# Editing a nanobody against a Bacteroides DUF4248 protein

The starting design was a 121-residue nanobody, set against a largely helical face of a DUF4248 domain-containing protein from Bacteroides. Every structure and binding effect described here was computed, and none was measured.

Target sequence: MENHCIEEPFVIRSYSKSELAHLYNPDMPIVPAMRKMRYWISRNPDLHKAMYQAAESPGDHRYTRRQVRLIVNTLGEP

Starting nanobody: QVQLVESGGGLVQAGGSLRLSCAASGFTGIVKVMRWYRQAPGKEREWVAAILVADDSTYYADSVKGRFTISRDNAKNTVYLQMNSLKPEDTAVYYCNVLERLARHHLEDYWGQGTQVTVSA

Predicted complex (target, then binder):
Amino acid sequence: MENHCIEEPFVIRSYSKSELAHLYNPDMPIVPAMRKMRYWISRNPDLHKAMYQAAESPGDHRYTRRQVRLIVNTLGEP
Amino acid sequence: QVQLVESGGGLVQAGGSLRLSCAASGFTGIVKVMRWYRQAPGKEREWVAAILVADDSTYYADSVKGRFTISRDNAKNTVYLQMNSLKPEDTAVYYCNVLERLARHHLEDYWGQGTQVTVSA
Repeated sequence: MENHCIEEPFVIRSYSKSELAHLYNPDMPIVPAMRKMRYWISRNPDLHKAMYQAAESPGDHRYTRRQVRLIVNTLGEP
Repeated sequence: QVQLVESGGGLVQAGGSLRLSCAASGFTGIVKVMRWYRQAPGKEREWVAAILVADDSTYYADSVKGRFTISRDNAKNTVYLQMNSLKPEDTAVYYCNVLERLARHHLEDYWGQGTQVTVSA
């Protein structure tokens, strides 16, 4: 088995909520990973306020590019 | 060991100004967000303002927007809250909060002990 050193840069774009949750916690099942994402967003009221100022809602199945940028700027890249 | 020390609180008349400071030290990771919260007697702690270290973008609670300004000193891990046009309803203990990223999957936040702001009518 060859030495694996391939790391793709994280791209700021729209992601499904499950997809982004997996990127942040790849060793965790999807449901707990999504719960952890919601937890961190709720603990950061600046992030929560900024994420839901426009047409986006907590019930959406995706994070927009704008929301992903806010998440990364607050929490760091996955 | 992380330490957050708030200062600058006091008694001021309505319409006056105060500047709060929070000196932060002891971080071993990357500081991501610096924030102010406040808690009035008998009320829940509420968020006031935040500044993101990545791009210095700022965010405010609706109750303070236009009157308060959050800023930071890049060199010192110090965050400030300039409070203008103070009202009696701004009376509270003000707390500094800092979010630190210690590792890819490890974030922690820290709280200061608070500084009292009292605004008299």

Residues are numbered sequentially along each chain, with no antibody scheme. In CDR1, Lys32 and Val33 rested on target Thr74, while Arg35 hydrogen-bonded to target Asn44 and formed a salt bridge with target Asp46. Framework residues Tyr37, Trp47 and Asp62 covered target Pro45, Asp46 and Lys49. CDR2 met target Asp46 through Ala50 and Tyr59, and target Asn73 through Leu52, Ala54 and Asp55. CDR3 followed the target's C-terminal stretch, Thr74 to Pro78, and also reached its Tyr24, Trp40 and Arg43. Each candidate was made from, and compared with, the best design so far, called the parent.

1. The Leu99 to Ile variant was predicted to bind far more weakly than the parent. Leu99, in CDR3, had leaned on target Thr74, and with isoleucine the nanobody could not be placed reliably. Branching closer to the backbone may have suited the site poorly, though there were no new contacts to check that against. The edit was dropped.

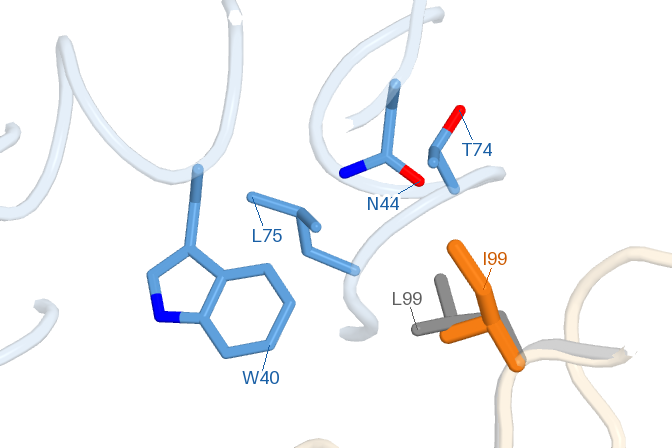
Leu99 to Ile, laid onto the parent's pose, with the old side chain gray, the new one orange, and target Trp40, Asn44, Thr74 and Leu75 blue. Each close-up shows one of several predicted models, with close polar atoms joined by dashes; some don't hold up in repeat predictions, and the text doesn't count them.

2. Following Arg101 to Tyr, Arg104 to Tyr and Leu107 to Tyr, the complex showed severely impaired binding in the model. Arg101 had hydrogen-bonded to the backbone of target Leu75 and Glu77, Arg104 had lain against target Pro78, and Leu107 against target Trp40 and Leu75. No dependable arrangement emerged. The rings may have crowded CDR3, but none could be blamed individually, and the starting design stayed.

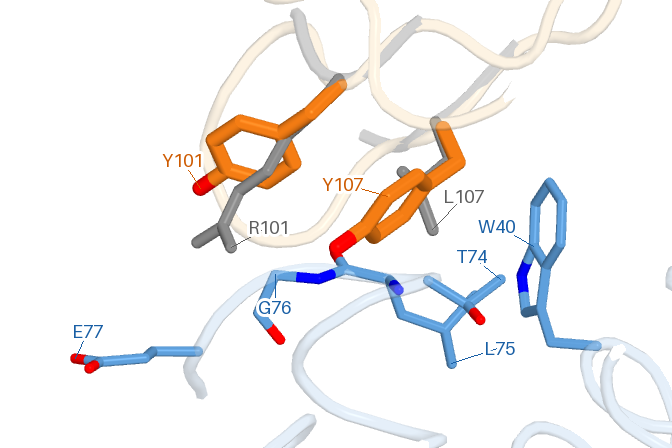
Leu107 to Tyr and Arg101 to Tyr on the parent's pose, near target Trp40, Leu75 and Glu77.

3. With Lys32 to Arg and Asp109 to Glu, the predicted grip on the target tightened. Where lysine had rested on target Thr74, arginine hydrogen-bonded to the backbone of target Val72 and Asn73. Glu109 preserved the salt bridge to target Arg43. Elsewhere, binder His105 gained contact with target Pro26, while Leu99 drew away from target Thr74. A guanidinium suits the exposed carbonyls near a helix end, but either edit could have supplied the gain. This candidate became the parent.

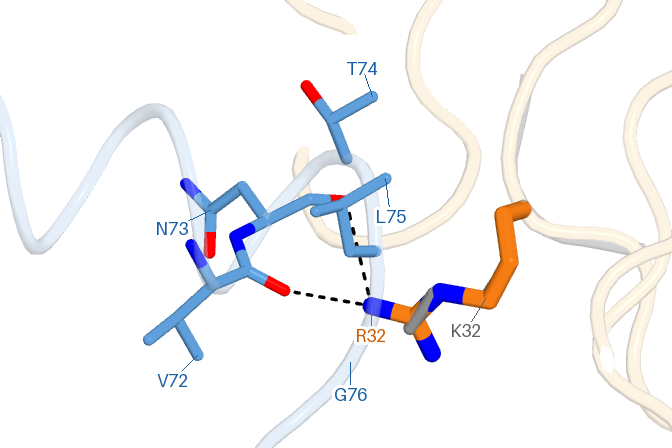
Lys32 to Arg beside target Val72 through Gly76.

4. Applied to this binder, Arg35 to Tyr and Tyr59 to Phe were predicted to be highly detrimental. Tyr35 still hydrogen-bonded to target Asn44 but could not replace the salt bridge to target Asp46. Phe59 lost target Ala50, and binder Trp47 lost target Lys49. New hydrogen bonds to target Tyr39 and the Arg43 backbone did not compensate. The missing charge pair was a plausible cause, and neither edit was kept.

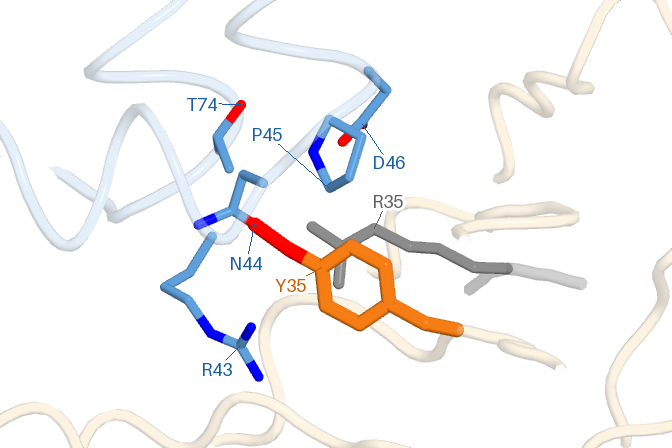
Arg35 to Tyr among target Arg43, Asn44, Pro45 and Asp46.

5. For Leu52 to Ile, the model expected binding to rise. Both side chains sat against target Asn73, so the contacts did not explain the gain. The beta-branched residue may have fitted more snugly or steadied its strand of CDR2. Ile52 was carried forward.

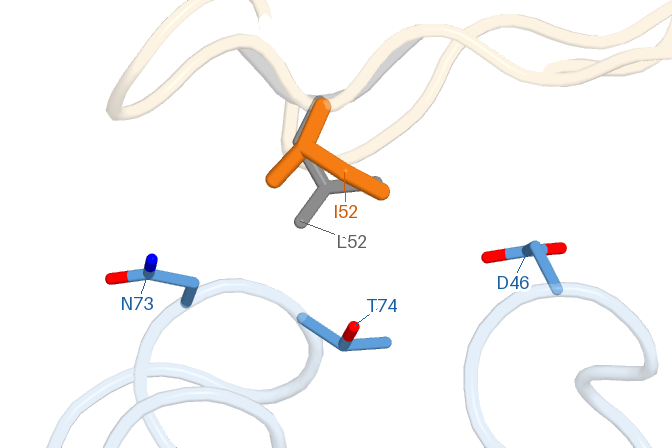
Leu52 to Ile with target Asp46, Asn73 and Thr74.

6. Under Ser57 to Leu and Ala103 to Ser, the computed interface became neither appreciably stronger nor weaker. These positions, in CDR2 and CDR3 respectively, had no lasting contact with the target before or after, which probably explained the indifference. The parent was retained.

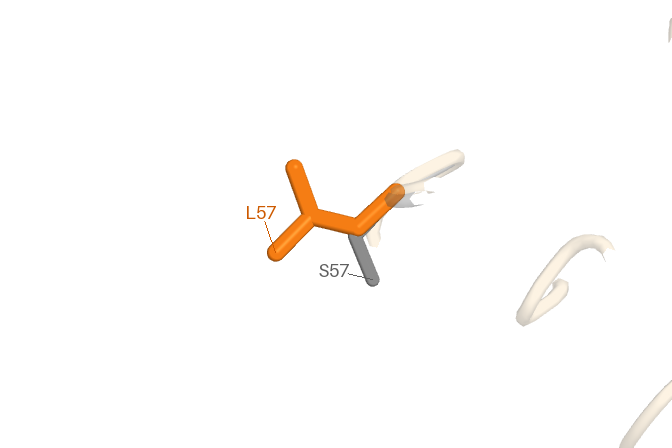
Ser57 to Leu, with no target residue near enough to draw.

7. The Arg32 to Phe variant was expected to show much weaker binding than the parent. Arg32 had been donating hydrogen bonds to the backbone of target Val72, Asn73 and Thr74, which a phenyl ring cannot do. That loss may be why the candidate found no convincing position on the target. Arginine stayed.

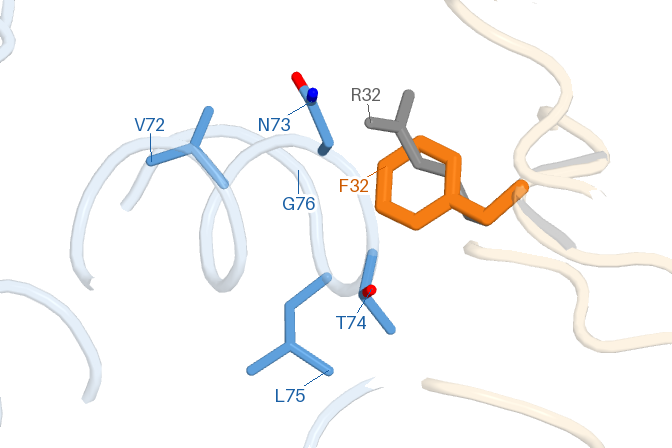
Arg32 to Phe on the parent's pose, beside target Val72 through Gly76.

8. Following Arg32 to Ser, Tyr59 to Asp and Arg104 to Leu, predicted binding was badly impaired, and the pose was too uncertain to read. Serine probably lacked the reach of Arg32, and leucine could not reproduce the hydrogen bond from Arg104 to the backbone of target Leu23. Asp59 would also have brought a negative charge near target Asp46. Any of these could have contributed, and all were discarded.

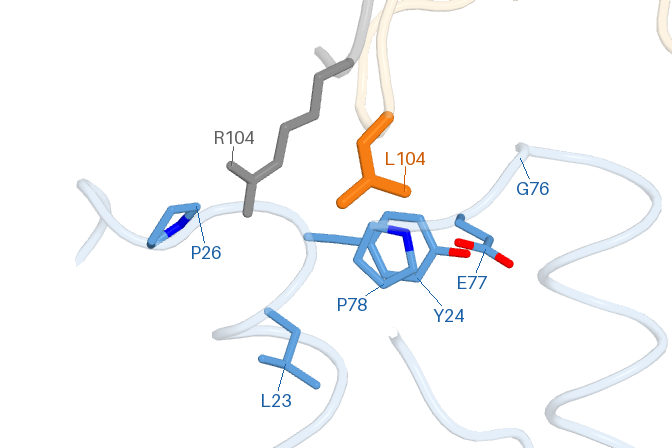
Arg104 to Leu on the parent's pose, near target Leu23, Tyr24 and Pro78.

9. With Asp55 to Glu and Tyr59 to Val, the modelled grip neither tightened nor loosened much. The longer Glu55 kept the hydrogen bond to target Asn73, reached target Leu70 and formed a salt bridge with target Arg69. Val59 touched target Lys49 in place of Asp46 and Ala50. Meanwhile binder Arg32 lost its hydrogen bonds to the target backbone, so gains and losses may have cancelled. The parent stood.

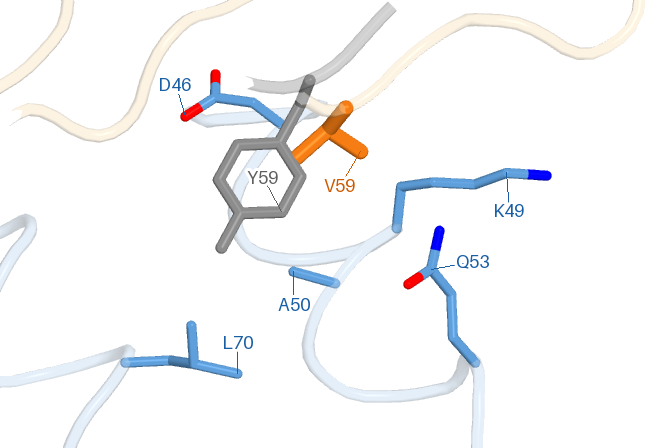
Tyr59 to Val with target Asp46, Lys49 and Ala50.

10. Applied alone, Arg35 to Phe was predicted to be very damaging to binding. It removed the group that had hydrogen-bonded to target Asn44 and paired with target Asp46, and no trustworthy complex was obtained. Together with the earlier tyrosine candidate, this suggested that an aromatic ring was a poor substitute for a positive charge here. Arg35 was kept.

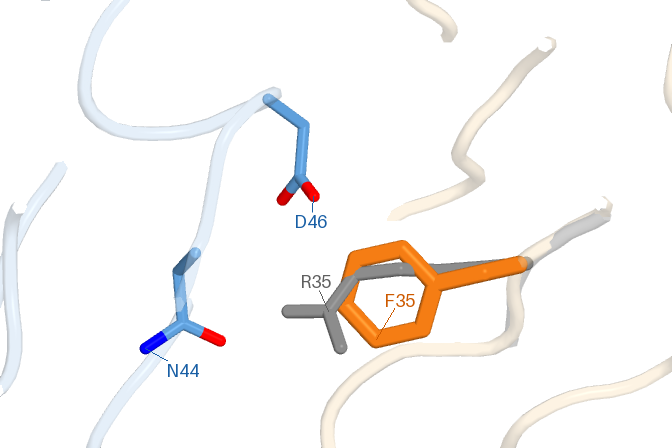
Arg35 to Phe on the parent's pose, facing target Asn44 and Asp46.

11. For Val31 to Ile, Ser57 to Leu and Tyr59 to Val, the model expected binding to rise. Position 31 remained off the interface, Leu57 only grazed target Leu70, and Val59 kept target Asp46 while exchanging target Ala50 for Lys49. Binder Arg104 gained a hydrogen bond to the backbone of target Pro78, whereas Arg32 and Arg101 gave up backbone bonds. The edits at 57 and 59 had each appeared in a neutral pair, but that did not establish Ile31 as the cause, and the contacts offered no clear explanation. All three went into the new parent.

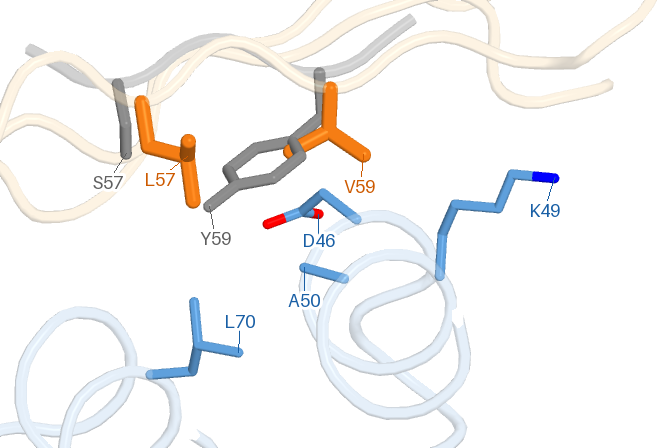
Tyr59 to Val and Ser57 to Leu with target Asp46, Lys49, Ala50 and Leu70.

12. Under Ile30 to Glu and His106 to Gln, the interface was predicted to stay about as strong. Neither the CDR1 nor the CDR3 position engaged the target steadily in either form, presumably why even a new charge was tolerated. The edits were not adopted.

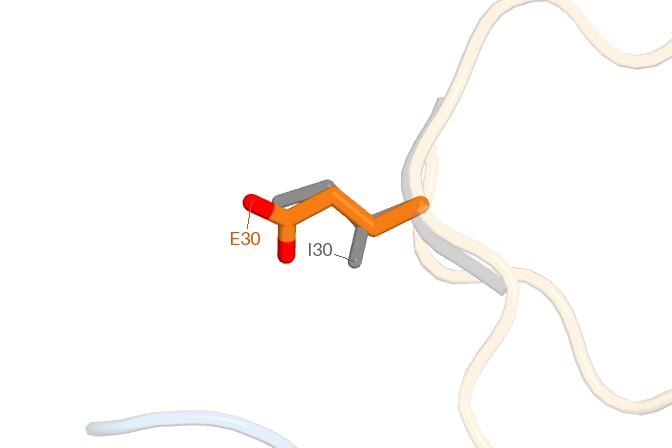
Ile30 to Glu, with no target residue within drawing range.

13. The variant with Ile52 to Thr, Ala54 to Phe and Asp55 to Leu was predicted to bind more weakly than the parent. All three surrounded target Asn73. Thr52 added a hydrogen bond to it, Phe54 only brushed it despite its size, and Leu55 bonded to it through the main chain while lying against target Arg69. Losing hydrophobic bulk at 52 or the carboxylate at 55 may have outweighed the new contacts. The parent was unchanged.

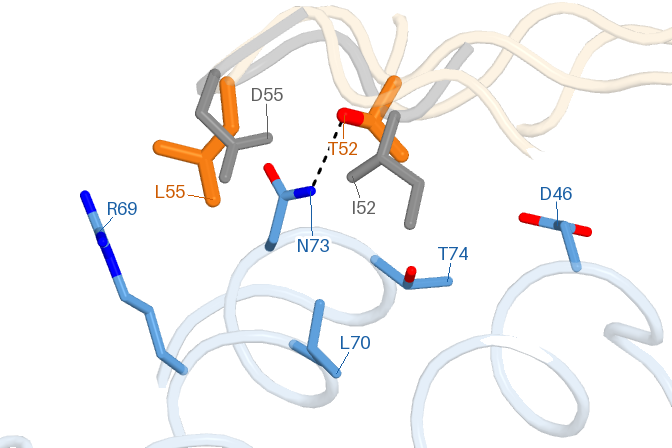
Ile52 to Thr and Asp55 to Leu near target Arg69, Leu70 and Asn73.

14. Following Ala54 to Arg and Asp55 to Glu, the complex showed essentially unchanged computed binding. Arg54 lay against target Asn73 as alanine had, and Glu55 again paired with target Arg69. However, binder Val33, Ile52 and Val59 lost touch with target Thr74, Asn73 and Asp46, respectively, perhaps offsetting the salt bridge. Neither edit went forward.

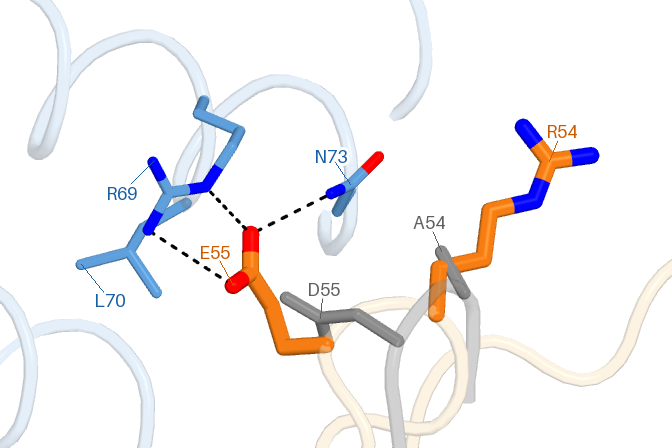
Asp55 to Glu and Ala54 to Arg with target Arg69, Leu70 and Asn73.

15. With Ile52 to Thr and Leu107 to Val, the predicted grip loosened. This time Thr52 had no stable contact with target Asn73, while the shorter Val107 lost target Trp40 and scarcely reached target Leu75. Binder His105 picked up target Tyr24, apparently without making up the difference. Both edits removed nonpolar contact, so the cost could have come from either, and both were dropped.

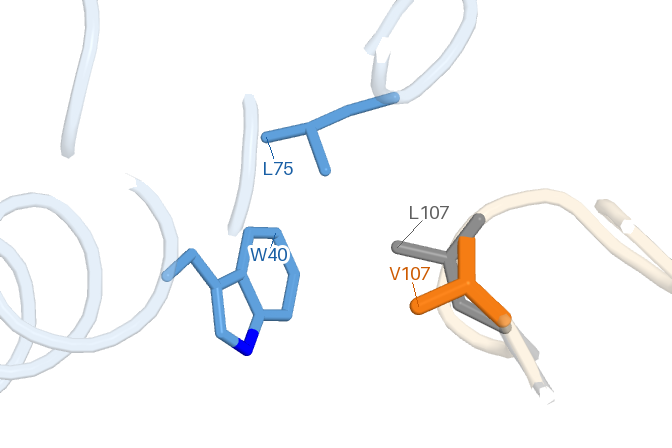
Leu107 to Val beside target Trp40 and Leu75.

16. Applied together, Ala50 to Leu, Leu99 to Phe and Arg101 to Lys were predicted to be strongly detrimental, leaving no credible binding mode. Binder Ala50 had sat against target Asp46, and Leu99 had lightly touched target Asn44 and Thr74, so larger residues may not have fitted. Lysine might also have failed to reproduce the bond from Arg101 to the backbone of target Glu77. These possibilities could not be separated, and the parent remained.

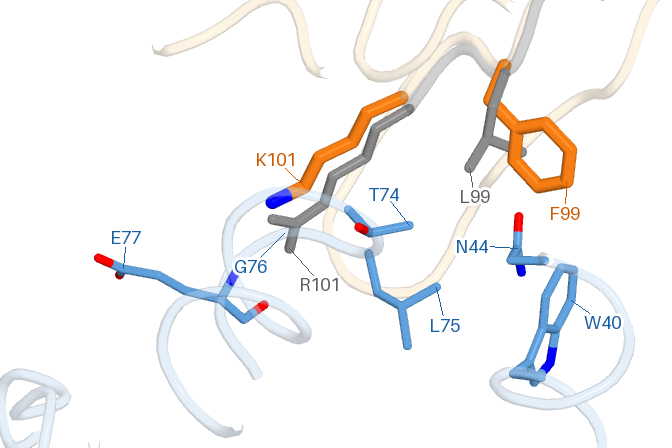
Arg101 to Lys and Leu99 to Phe on the parent's pose, near target Asn44, Thr74, Gly76 and Glu77.

17. For Asp55 to Glu alone, the model expected binding to hold. Glutamate kept the hydrogen bond to target Asn73 and again added the salt bridge with target Arg69. Yet binder Val33, Val59 and Leu107 came away from target Thr74, Asp46 and Trp40, respectively. In each Glu55 candidate, the extra reach had come with losses elsewhere, which suggested an even trade. Asp55 stayed.

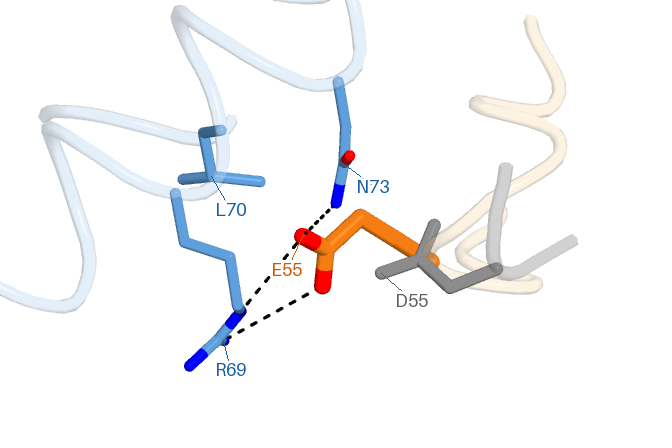
Asp55 to Glu with target Arg69, Leu70 and Asn73.

18. Under Val53 to Leu, the modelled interface became neither noticeably stronger nor weaker. Although its CDR2 neighbours met target Asn73, position 53 made no persistent contact with either side chain, so the added carbon seemed to have nothing to engage. The edit was left out.

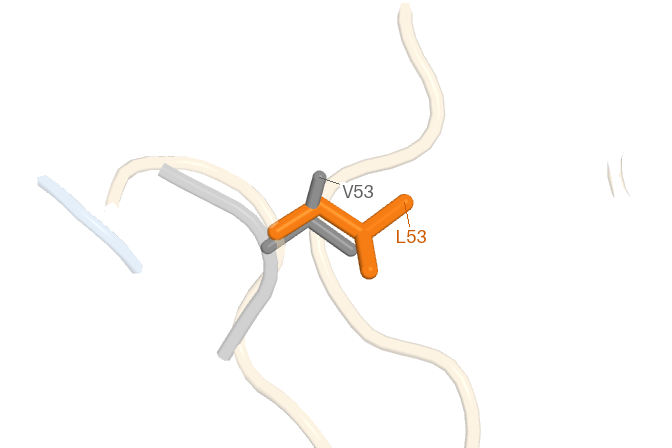
Val53 to Leu, with no target residue close enough to show.

The best design overall was candidate 11, which carried Val31 to Ile, Lys32 to Arg, Leu52 to Ile, Ser57 to Leu, Tyr59 to Val and Asp109 to Glu. It was predicted to bind far better than the starting design, and its interface was modelled with confidence.

Final nanobody: QVQLVESGGGLVQAGGSLRLSCAASGFTGIIRVMRWYRQAPGKEREWVAAIIVADDLTVYADSVKGRFTISRDNAKNTVYLQMNSLKPEDTAVYYCNVLERLARHHLEEYWGQGTQVTVSA

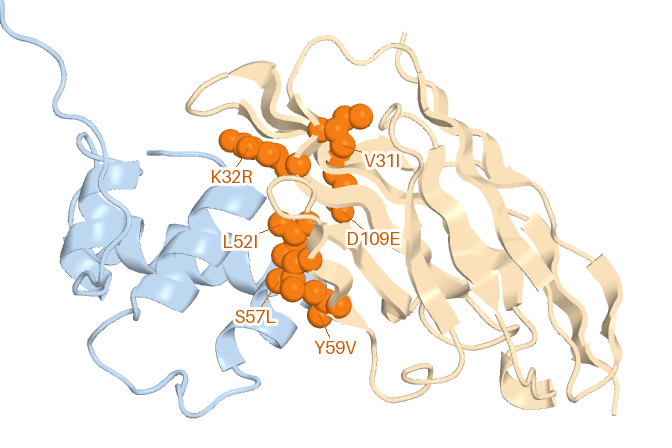
The whole final complex, with the target pale blue, the binder pale orange, and side chains that differ from the start as orange spheres.

Against this target, the predictions favored arginine at binder position 35, facing target Asn44 and Asp46, and at position 32, beside the helix end around target Thr74, although the early hydrogen bonds of Arg32 did not persist in the final model. Around target Asn73, they favored isoleucine at 52, the only gain traced to a single edit, and accepted either aspartate or glutamate at 55. The best design also kept Leu107 against target Trp40 and Leu75, and Arg101 and Arg104 along the target's C-terminal tail, though these were only ever edited in combinations. Its Trp47, small Ala50, Val59 and acidic Asp62 together covered target Pro45, Asp46 and Lys49.

The predictions argued against aromatic rings at 32 and 35 and against disturbing Leu99, where even isoleucine was very costly. Less certainly, they disfavored threonine at 52 and loading CDR3 with tyrosines. Edits confined to positions off the interface changed little, and a new salt bridge to target Arg69, accompanied by lost contacts elsewhere, brought no predicted gain.